# Mutations in a minibinder against endoribonuclease L-PSP

The target is endoribonuclease L-PSP from Lactobacillaceae.

Target sequence: MKKAVATKQAPQALGPYSQAVVCGKMVYCSGQIGLDPKTNQLAKEVDQQAKQALHNLKAVLTATGTTPADVVKVTVFMTNIEDFQLVNQIYSQFFVDQQCLPARSAVGVQALPAGALVEIEAIAQKKKGSKSNE

Starting binder: NSGESAFAYYLRLVRAKGGRMDASDRRRILVAARIAEADPSTYDGEYSSAVNDPELRAALRRAAGTDDLEEARRALREAREYLERQ

This is the structural model for those sequences.
Amino acid sequence: MKKAVATKQAPQALGPYSQAVVCGKMVYCSGQIGLDPKTNQLAKEVDQQAKQALHNLKAVLTATGTTPADVVKVTVFMTNIEDFQLVNQIYSQFFVDQQCLPARSAVGVQALPAGALVEIEAIAQKKKGSKSNE
Amino acid sequence: NSGESAFAYYLRLVRAKGGRMDASDRRRILVAARIAEADPSTYDGEYSSAVNDPELRAALRRAAGTDDLEEARRALREAREYLERQ
Repeated sequence: MKKAVATKQAPQALGPYSQAVVCGKMVYCSGQIGLDPKTNQLAKEVDQQAKQALHNLKAVLTATGTTPADVVKVTVFMTNIEDFQLVNQIYSQFFVDQQCLPARSAVGVQALPAGALVEIEAIAQKKKGSKSNE
Repeated sequence: NSGESAFAYYLRLVRAKGGRMDASDRRRILVAARIAEADPSTYDGEYSSAVNDPELRAALRRAAGTDDLEEARRALREAREYLERQ
């Protein structure tokens, strides 16, 4: 049975999708662009957009009962693939304390919603601690 | 090259073009300079002589030539401010 999850700490879903869907122990997060959830504005530069996109993703993960430590797969979408190294520096800080980094794809795409330069999506699995409560 | 900083990566690409920067190169190096200014310990100084622009090159070399993080921050700020004026 799948359950939709939403939080006001990330940009509101503006279409026929959920911010995340929880199915068993698996958490499937929608891609996040760098919209500020309070202002609905994008920063001009890709580093600030990546920071905000990851902040939004963390808010959604928290609402599902997970953390960045529970992420098993990330996909990074960029409208200019040459921005990857800038995005990667921001990305590495988001996972800085992790012993097992998530699997990742990084791809260039023609365009992203709202003219975003970067979009980041994640899949998480609820961690072993939830299993130890059996 | 895994483990290469964004600054090193974009400067290496500029070096491969003979030190010439187009508008996209300048924008990405500007953003890399802002990231490094915020945390100068992330600036490794690789390819600090790569650019043809003598003012930018001098700032990047000053940042590379010191172990003092506040001196590096000042030089990286100068690089960013210079690029913003272009």

All structures and binding effects described here are computed predictions, not experimental measurements.

## 1. Tyr10 to Phe

The binder's Tyr10, on helix 1, rests against target Glu82, Gln85 and Leu86 and hydrogen-bonds to the backbone of Glu82 and Gln85. Mutating it to Phe weakens predicted affinity.

No reliable bound structure emerges. Because Phe keeps the ring and lacks only the hydroxyl, lost hydrogen bonding is the likely cause. The starting design remains the baseline.

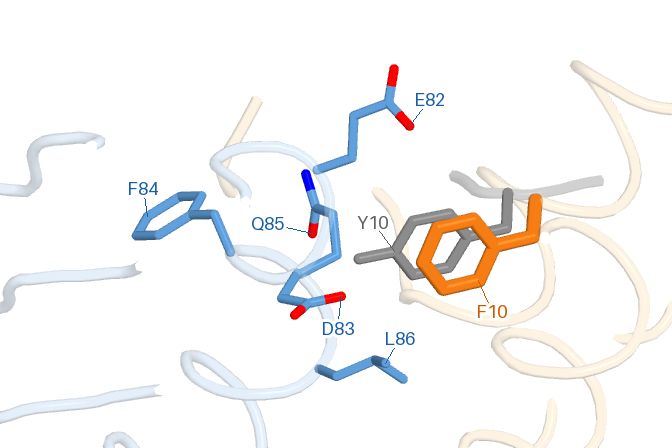
Tyr10 to Phe near target Glu82, Gln85 and Leu86, with the old side chain gray, the new one orange and target residues blue. Here and below, any dashes link polar atoms that lie close in one sampled model; a bond that most other predictions lack is treated as absent in the text.

## 2. Tyr9 to Asn and Arg27 to His

Binder Tyr9 hydrogen-bonds to target Glu82 and lies against Gln85, while Arg27, on binder helix 2, forms a salt bridge with target Glu45. Compared with the baseline, Asn9 and His27 together produce looser predicted binding.

The candidate's placement is uncertain, and it is dropped. Asn offers less packing surface and the mostly neutral His is a poor partner for a salt bridge, so either may contribute.

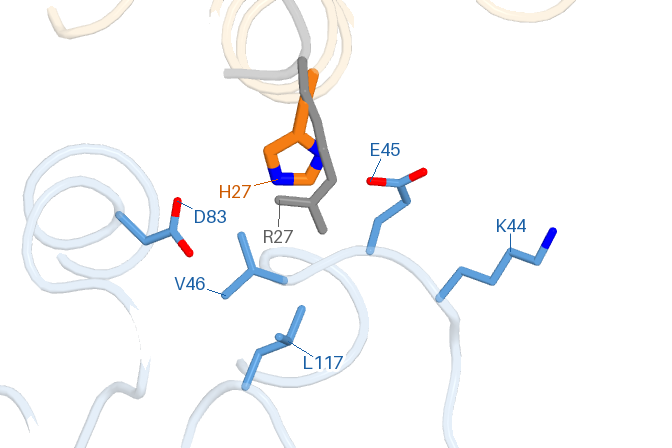
Arg27 to His near target Glu45, Asp83 and Leu117.

## 3. Leu13 to Lys and Arg34 to Pro

Binder Leu13 grazes target Glu82; binder Arg34 leans on target Glu45 and pairs with Asp47. With Lys13 and Pro34, modelled binding moves downward, and the baseline stands.

The new contacts cannot be assigned. Proline removes a positive charge and may distort helix 2, though its effect is inseparable from that of Lys13.

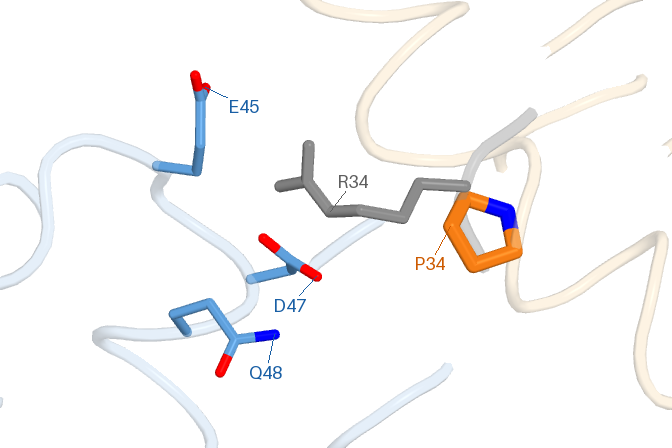
Arg34 to Pro near target Glu45, Asp47 and Gln48.

## 4. Arg28 to Trp

On binder helix 2, Arg28 contacts target Glu82 and Leu86 and forms a salt bridge with Asp83. If it became Trp, binding would be expected to improve.

Trp28 lies against target Glu82 and hydrogen-bonds to Asp83. A rigid ring bearing an NH donor apparently suits this spot better than a flexible charged chain, despite the surrounding acids. Trp28 enters the baseline.

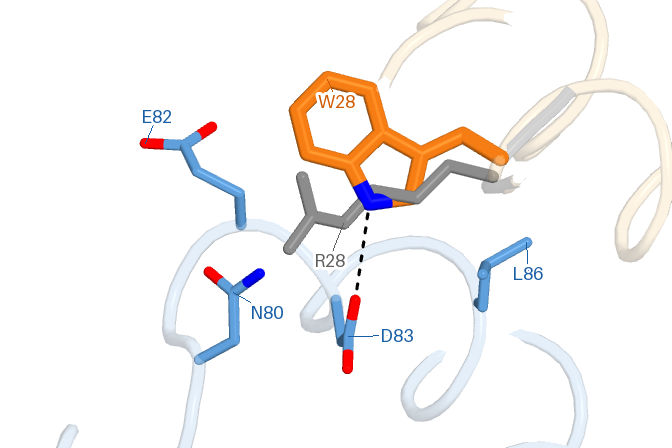
Arg28 to Trp near target Glu82, Asp83 and Leu86.

## 5. Arg34 to Lys and Ile35 to Arg

Binder Arg34 touches target Glu45 and pairs with Asp47, while binder Ile35 nestles against target Asp47, Gln89 and Ile90. Carrying Lys34 and Arg35, the binder is predicted to bind far worse than the baseline.

No dependable complex results, and neither mutation is kept. Lys may replace arginine's forked head poorly, and Arg35 puts a charge in a partly nonpolar site.

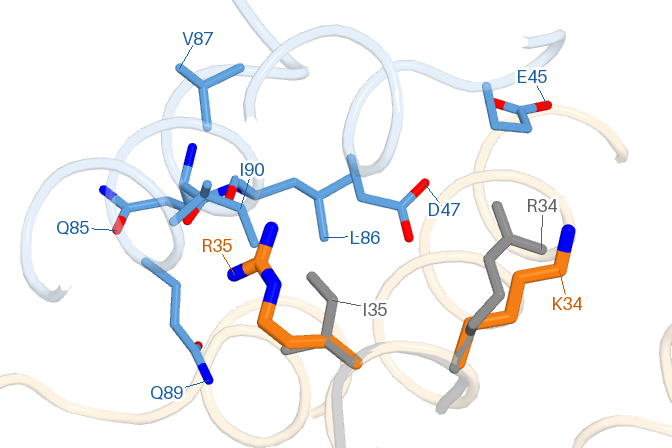
Arg34 to Lys and Ile35 to Arg, overlaid on the baseline pose, near target Glu45, Asp47, Gln89 and Ile90.

## 6. Tyr9 to Thr and Arg34 to Glu

Binder Tyr9 now rests on target Gln85, and binder Arg34 still meets target Glu45 and Asp47. Substituting Thr and Glu, respectively, greatly weakens predicted affinity, so the baseline holds.

The bound arrangement is unresolved. Repulsion between Glu34 and the target's acids is plausible, and losing the Tyr9 ring may add to the cost.

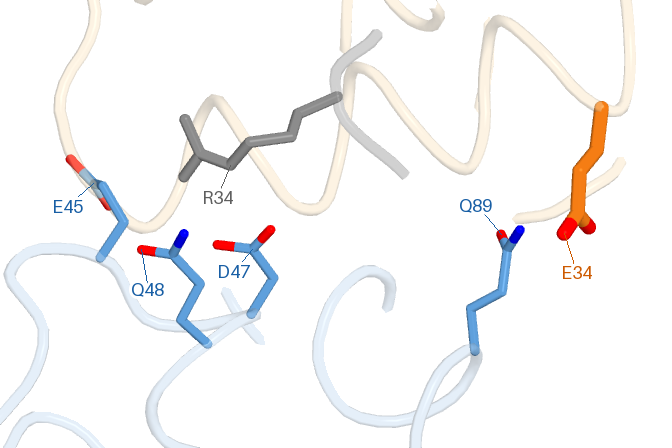
Arg34 to Glu, overlaid on the baseline pose, near target Glu45 and Asp47.

## 7. Ala16 to Arg and Trp28 to Arg

Binder Ala16 has no lasting target contact, whereas Trp28 engages target Glu82 and Asp83. Arginine at both positions produces looser computed binding than the baseline and is not retained.

Arg16 finds no steady partner. Arg28 recovers its former contacts, while binder Tyr10 loses its hydrogen bond to the backbone of target Gln85. Given candidate 4, the reversion at position 28 is the likelier cause.

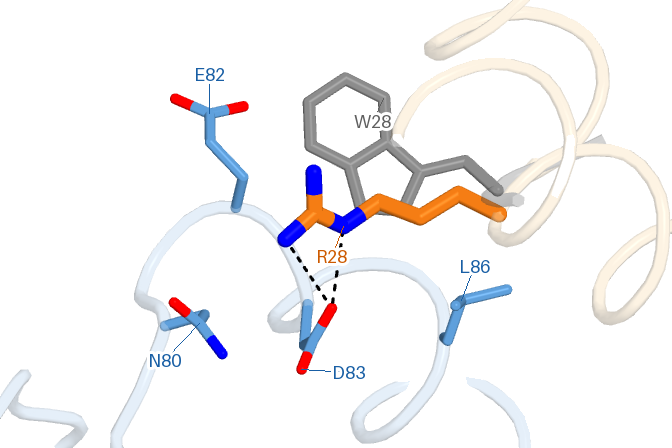
Trp28 to Arg near target Glu82, Asp83 and Leu86.

## 8. Trp28 to Leu

Binder Trp28 covers target Glu82 and donates a hydrogen bond to Asp83. After mutation to Leu, predicted binding falls below the baseline.

Leu28 only brushes target Glu82, Asp83 and Leu86, and a new hydrogen bond from binder Thr42 to target Gln89 does not compensate. Hydrophobicity alone seems insufficient here, and Trp28 stays.

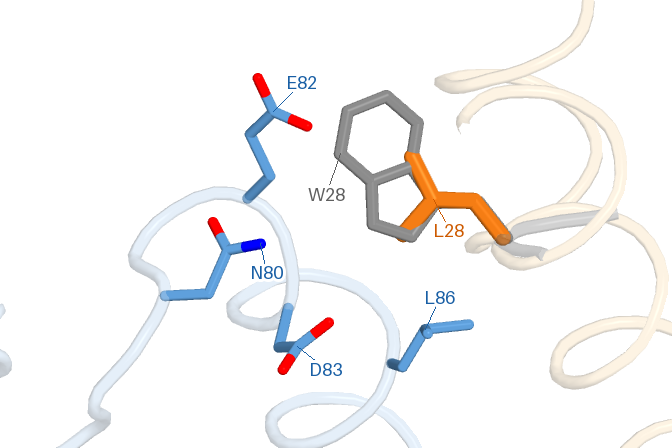
Trp28 to Leu near target Glu82, Asp83 and Leu86.

## 9. Phe7 to Leu and Val31 to Ile

Binder Phe7 skims target Gln89, and Val31, on binder helix 2, sits against target Glu45, Asp47 and Leu86. With Leu7 and Ile31 in place, binding would be expected to improve greatly.

Both residues keep their predecessors' partners. Binder Thr42 gains a hydrogen bond to target Gln89, and binder Arg34 stops leaning on target Glu45. Isoleucine's extra carbon may fill the interface more snugly, but neither mutation is tested alone. Both join the baseline.

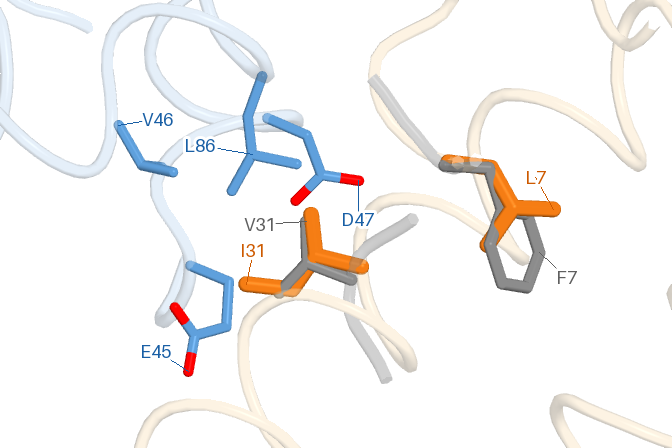
Val31 to Ile and Phe7 to Leu, with target Glu45, Asp47 and Leu86.

## 10. Asn1 to Met and Arg34 to Lys

The binder's terminal Asn1 makes no persistent target contact; its Arg34 pairs with target Asp47. Carrying Met1 and Lys34, the candidate binds far worse in the model and is discarded.

Its position on the target is unreliable. Since residue 1 is peripheral, suspicion falls on Lys34: arginine's reach and hydrogen-bonding geometry may matter beyond its charge.

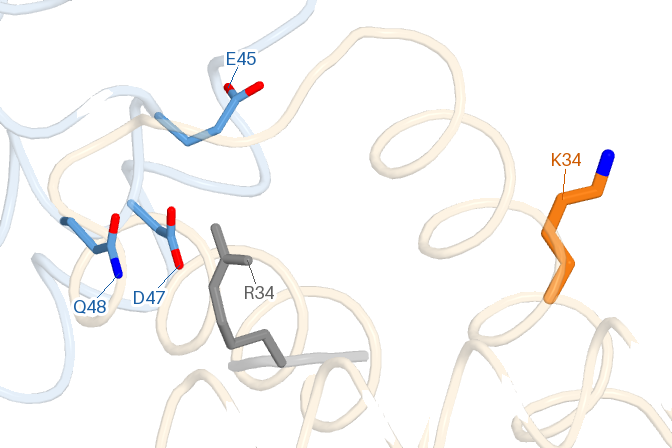
Arg34 to Lys, overlaid on the baseline pose, near target Glu45 and Asp47.

## 11. Ile35 to Lys

Binder Ile35 now fits among target Asp47, Leu86, Gln89 and Ile90. Changing it to Lys sharply weakens predicted affinity, leaving the baseline in place.

No trustworthy complex is obtained. Although Lys could in principle pair with target Asp47, losing branched nonpolar packing and partly burying a charge probably outweigh that attraction.

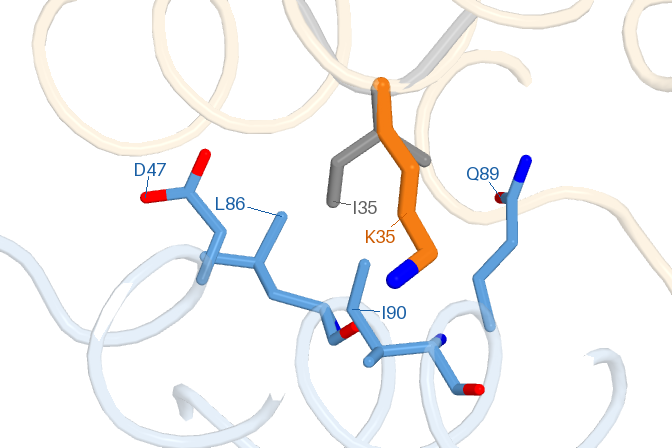
Ile35 to Lys, overlaid on the baseline pose, near target Asp47, Leu86, Gln89 and Ile90.

## 12. Ile35 to Thr and Thr42 to His

Binder Ile35 occupies that same patch, and Thr42, in a binder loop, hydrogen-bonds to target Gln89. Against the baseline, Thr35 with His42 produces much looser modelled binding, and neither is kept.

The contacts are indeterminate. Thr35 may be too small and polar for target Leu86 and Ile90, while His42 may disrupt the loop's hydrogen bond.

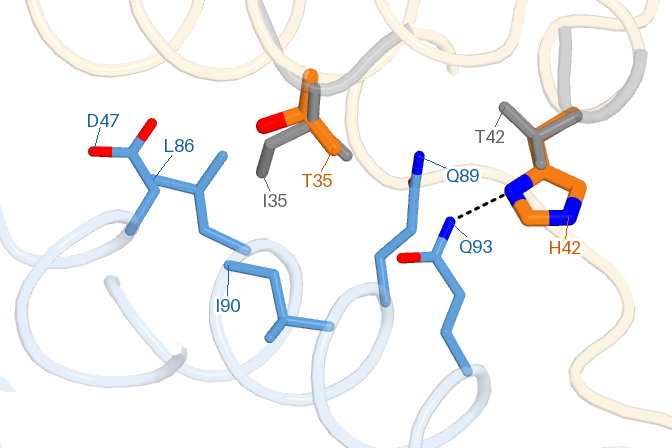
Ile35 to Thr and Thr42 to His near target Leu86, Gln89 and Ile90.

## 13. Ser5 to Asn and Thr42 to Phe

Binder Ser5 lightly touches target Gln89, the hydrogen-bond partner of binder Thr42. With Asn5 and Phe42, predicted binding moves steeply downward, and the baseline is unchanged.

Asn5 remains a marginal contact. Phe42, lacking a hydroxyl, gives up the hydrogen bond and lies against target Gln93, and the binder shifts. The bulky ring may force a less favorable fit.

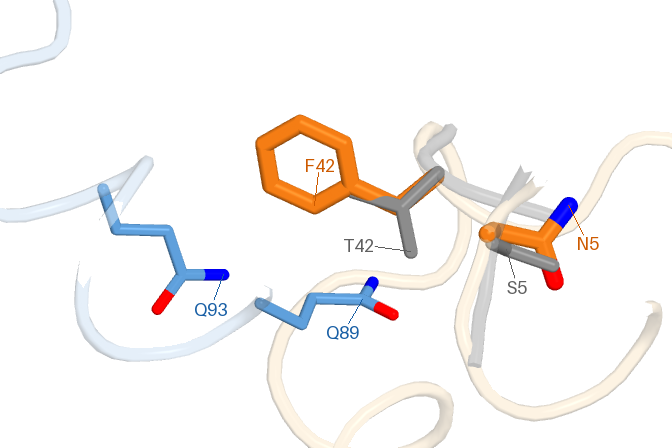
Thr42 to Phe and Ser5 to Asn near target Gln89 and Gln93.

## 14. Tyr9 to Arg and Trp28 to Arg

Binder Tyr9 contacts target Gln85, and binder Trp28 meets target Glu82 and Asp83. If both became Arg, binding would be severely compromised, according to the model. The baseline stands.

Arg9 still meets target Gln85. Arg28 regains its earlier partners and hydrogen-bonds to target Asn80 and the Glu82 backbone, while binder Ala6 loses its packing against target Gln89. These contacts do not readily explain so large a decline.

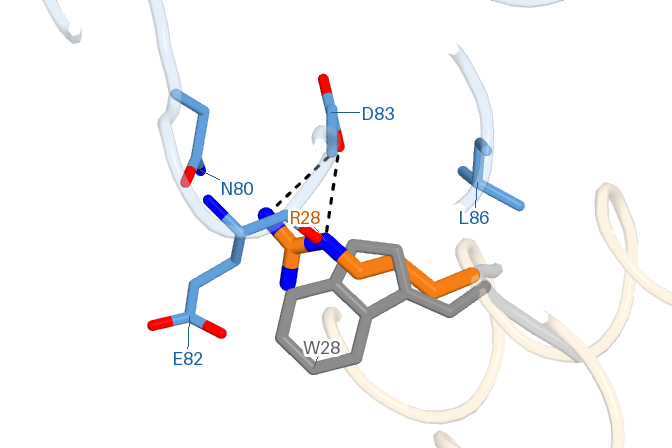
Trp28 to Arg near target Asn80, Glu82, Asp83 and Leu86.

## 15. Leu13 to Arg and Trp28 to His

Binder Leu13 now lacks a stable target contact, while Trp28 engages target Glu82 and Asp83. Carrying Arg13 and His28, the binder is predicted to bind better than the baseline, and both are adopted.

Arg13 forms a salt bridge with target Glu82, and His28 preserves tryptophan's packing and hydrogen bond with a smaller ring. The added charge pair may explain the gain, but the contributions are not separated.

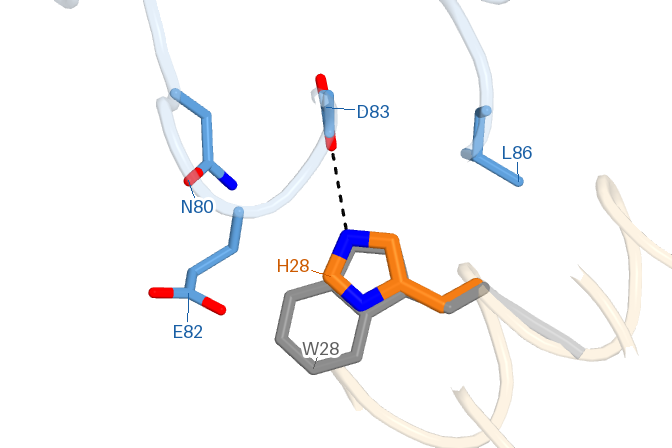
Trp28 to His near target Glu82 and Asp83.

## 16. Ala6 to Pro and Ile31 to Val

Binder Ala6 tucks against target Gln85, Leu86 and Gln89, its backbone hydrogen-bonding to Gln89. Binder Ile31 contacts target Glu45, Asp47 and Leu86. Introducing Pro6 and Val31 greatly weakens predicted affinity, and neither is kept.

Pro6, which has no backbone NH, loses the hydrogen bond and the contact with target Leu86. Val31 keeps its partners with less bulk. Binder Arg34 again touches target Glu45, but binder Arg27 loses a salt bridge with target Asp83, and binder Thr42 its bond to target Gln89. Either mutation could be responsible.

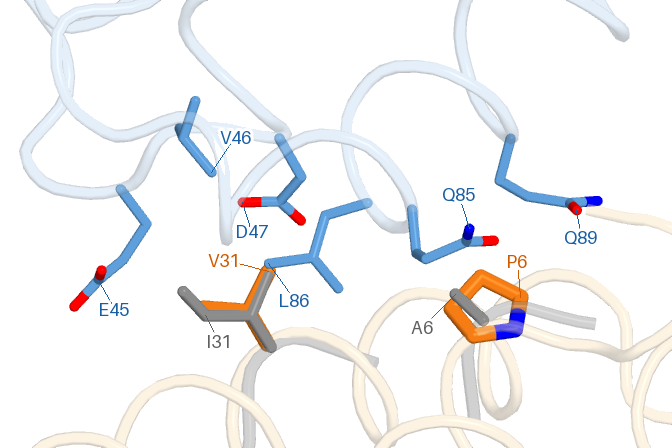
Ile31 to Val and Ala6 to Pro near target Glu45, Asp47, Leu86 and Gln89.

## What the target asks of a binder

The best design is candidate 15, predicted to bind far better than the start. It carries Phe7 to Leu, Leu13 to Arg, Arg28 to His and Val31 to Ile.

Final binder: NSGESALAYYLRRVRAKGGRMDASDRRHILIAARIAEADPSTYDGEYSSAVNDPELRAALRRAAGTDDLEEARRALREAREYLERQ

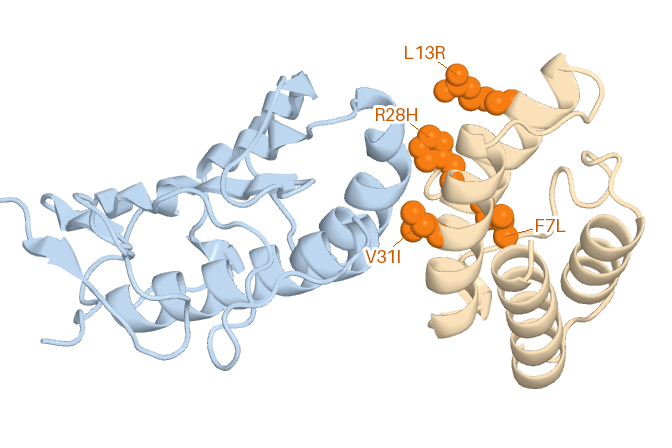
The final complex, with the target pale blue, the binder pale orange and side chains that differ from the start as orange spheres.

The predictions favor a nonpolar center bordered by positive charges. Binder Ile31 and Ile35 supply branched side chains around target Leu86, with Ile35 also reaching Ile90. Binder arginines meet the target's acids: Arg13 pairs with Glu82, Arg27 with Glu45 and Asp83, and Arg34 with Asp47. Binder position 28 fares best with a hydrogen-bonding ring, either Trp or, alongside Arg13, His.

The predictions also favor keeping the binder's small Ala6 and hydroxyl-bearing Thr42 beside target Gln89, its Tyr9 against target Gln85, and its Tyr10 bonded to the target backbone. In the binder, they argue directly against Phe10, Arg28, Leu28 and Lys35. Paired mutations further suggest avoiding proline in the contact helices, other polar residues at 35, bulky rings at 42, and replacing Arg34, even with Lys.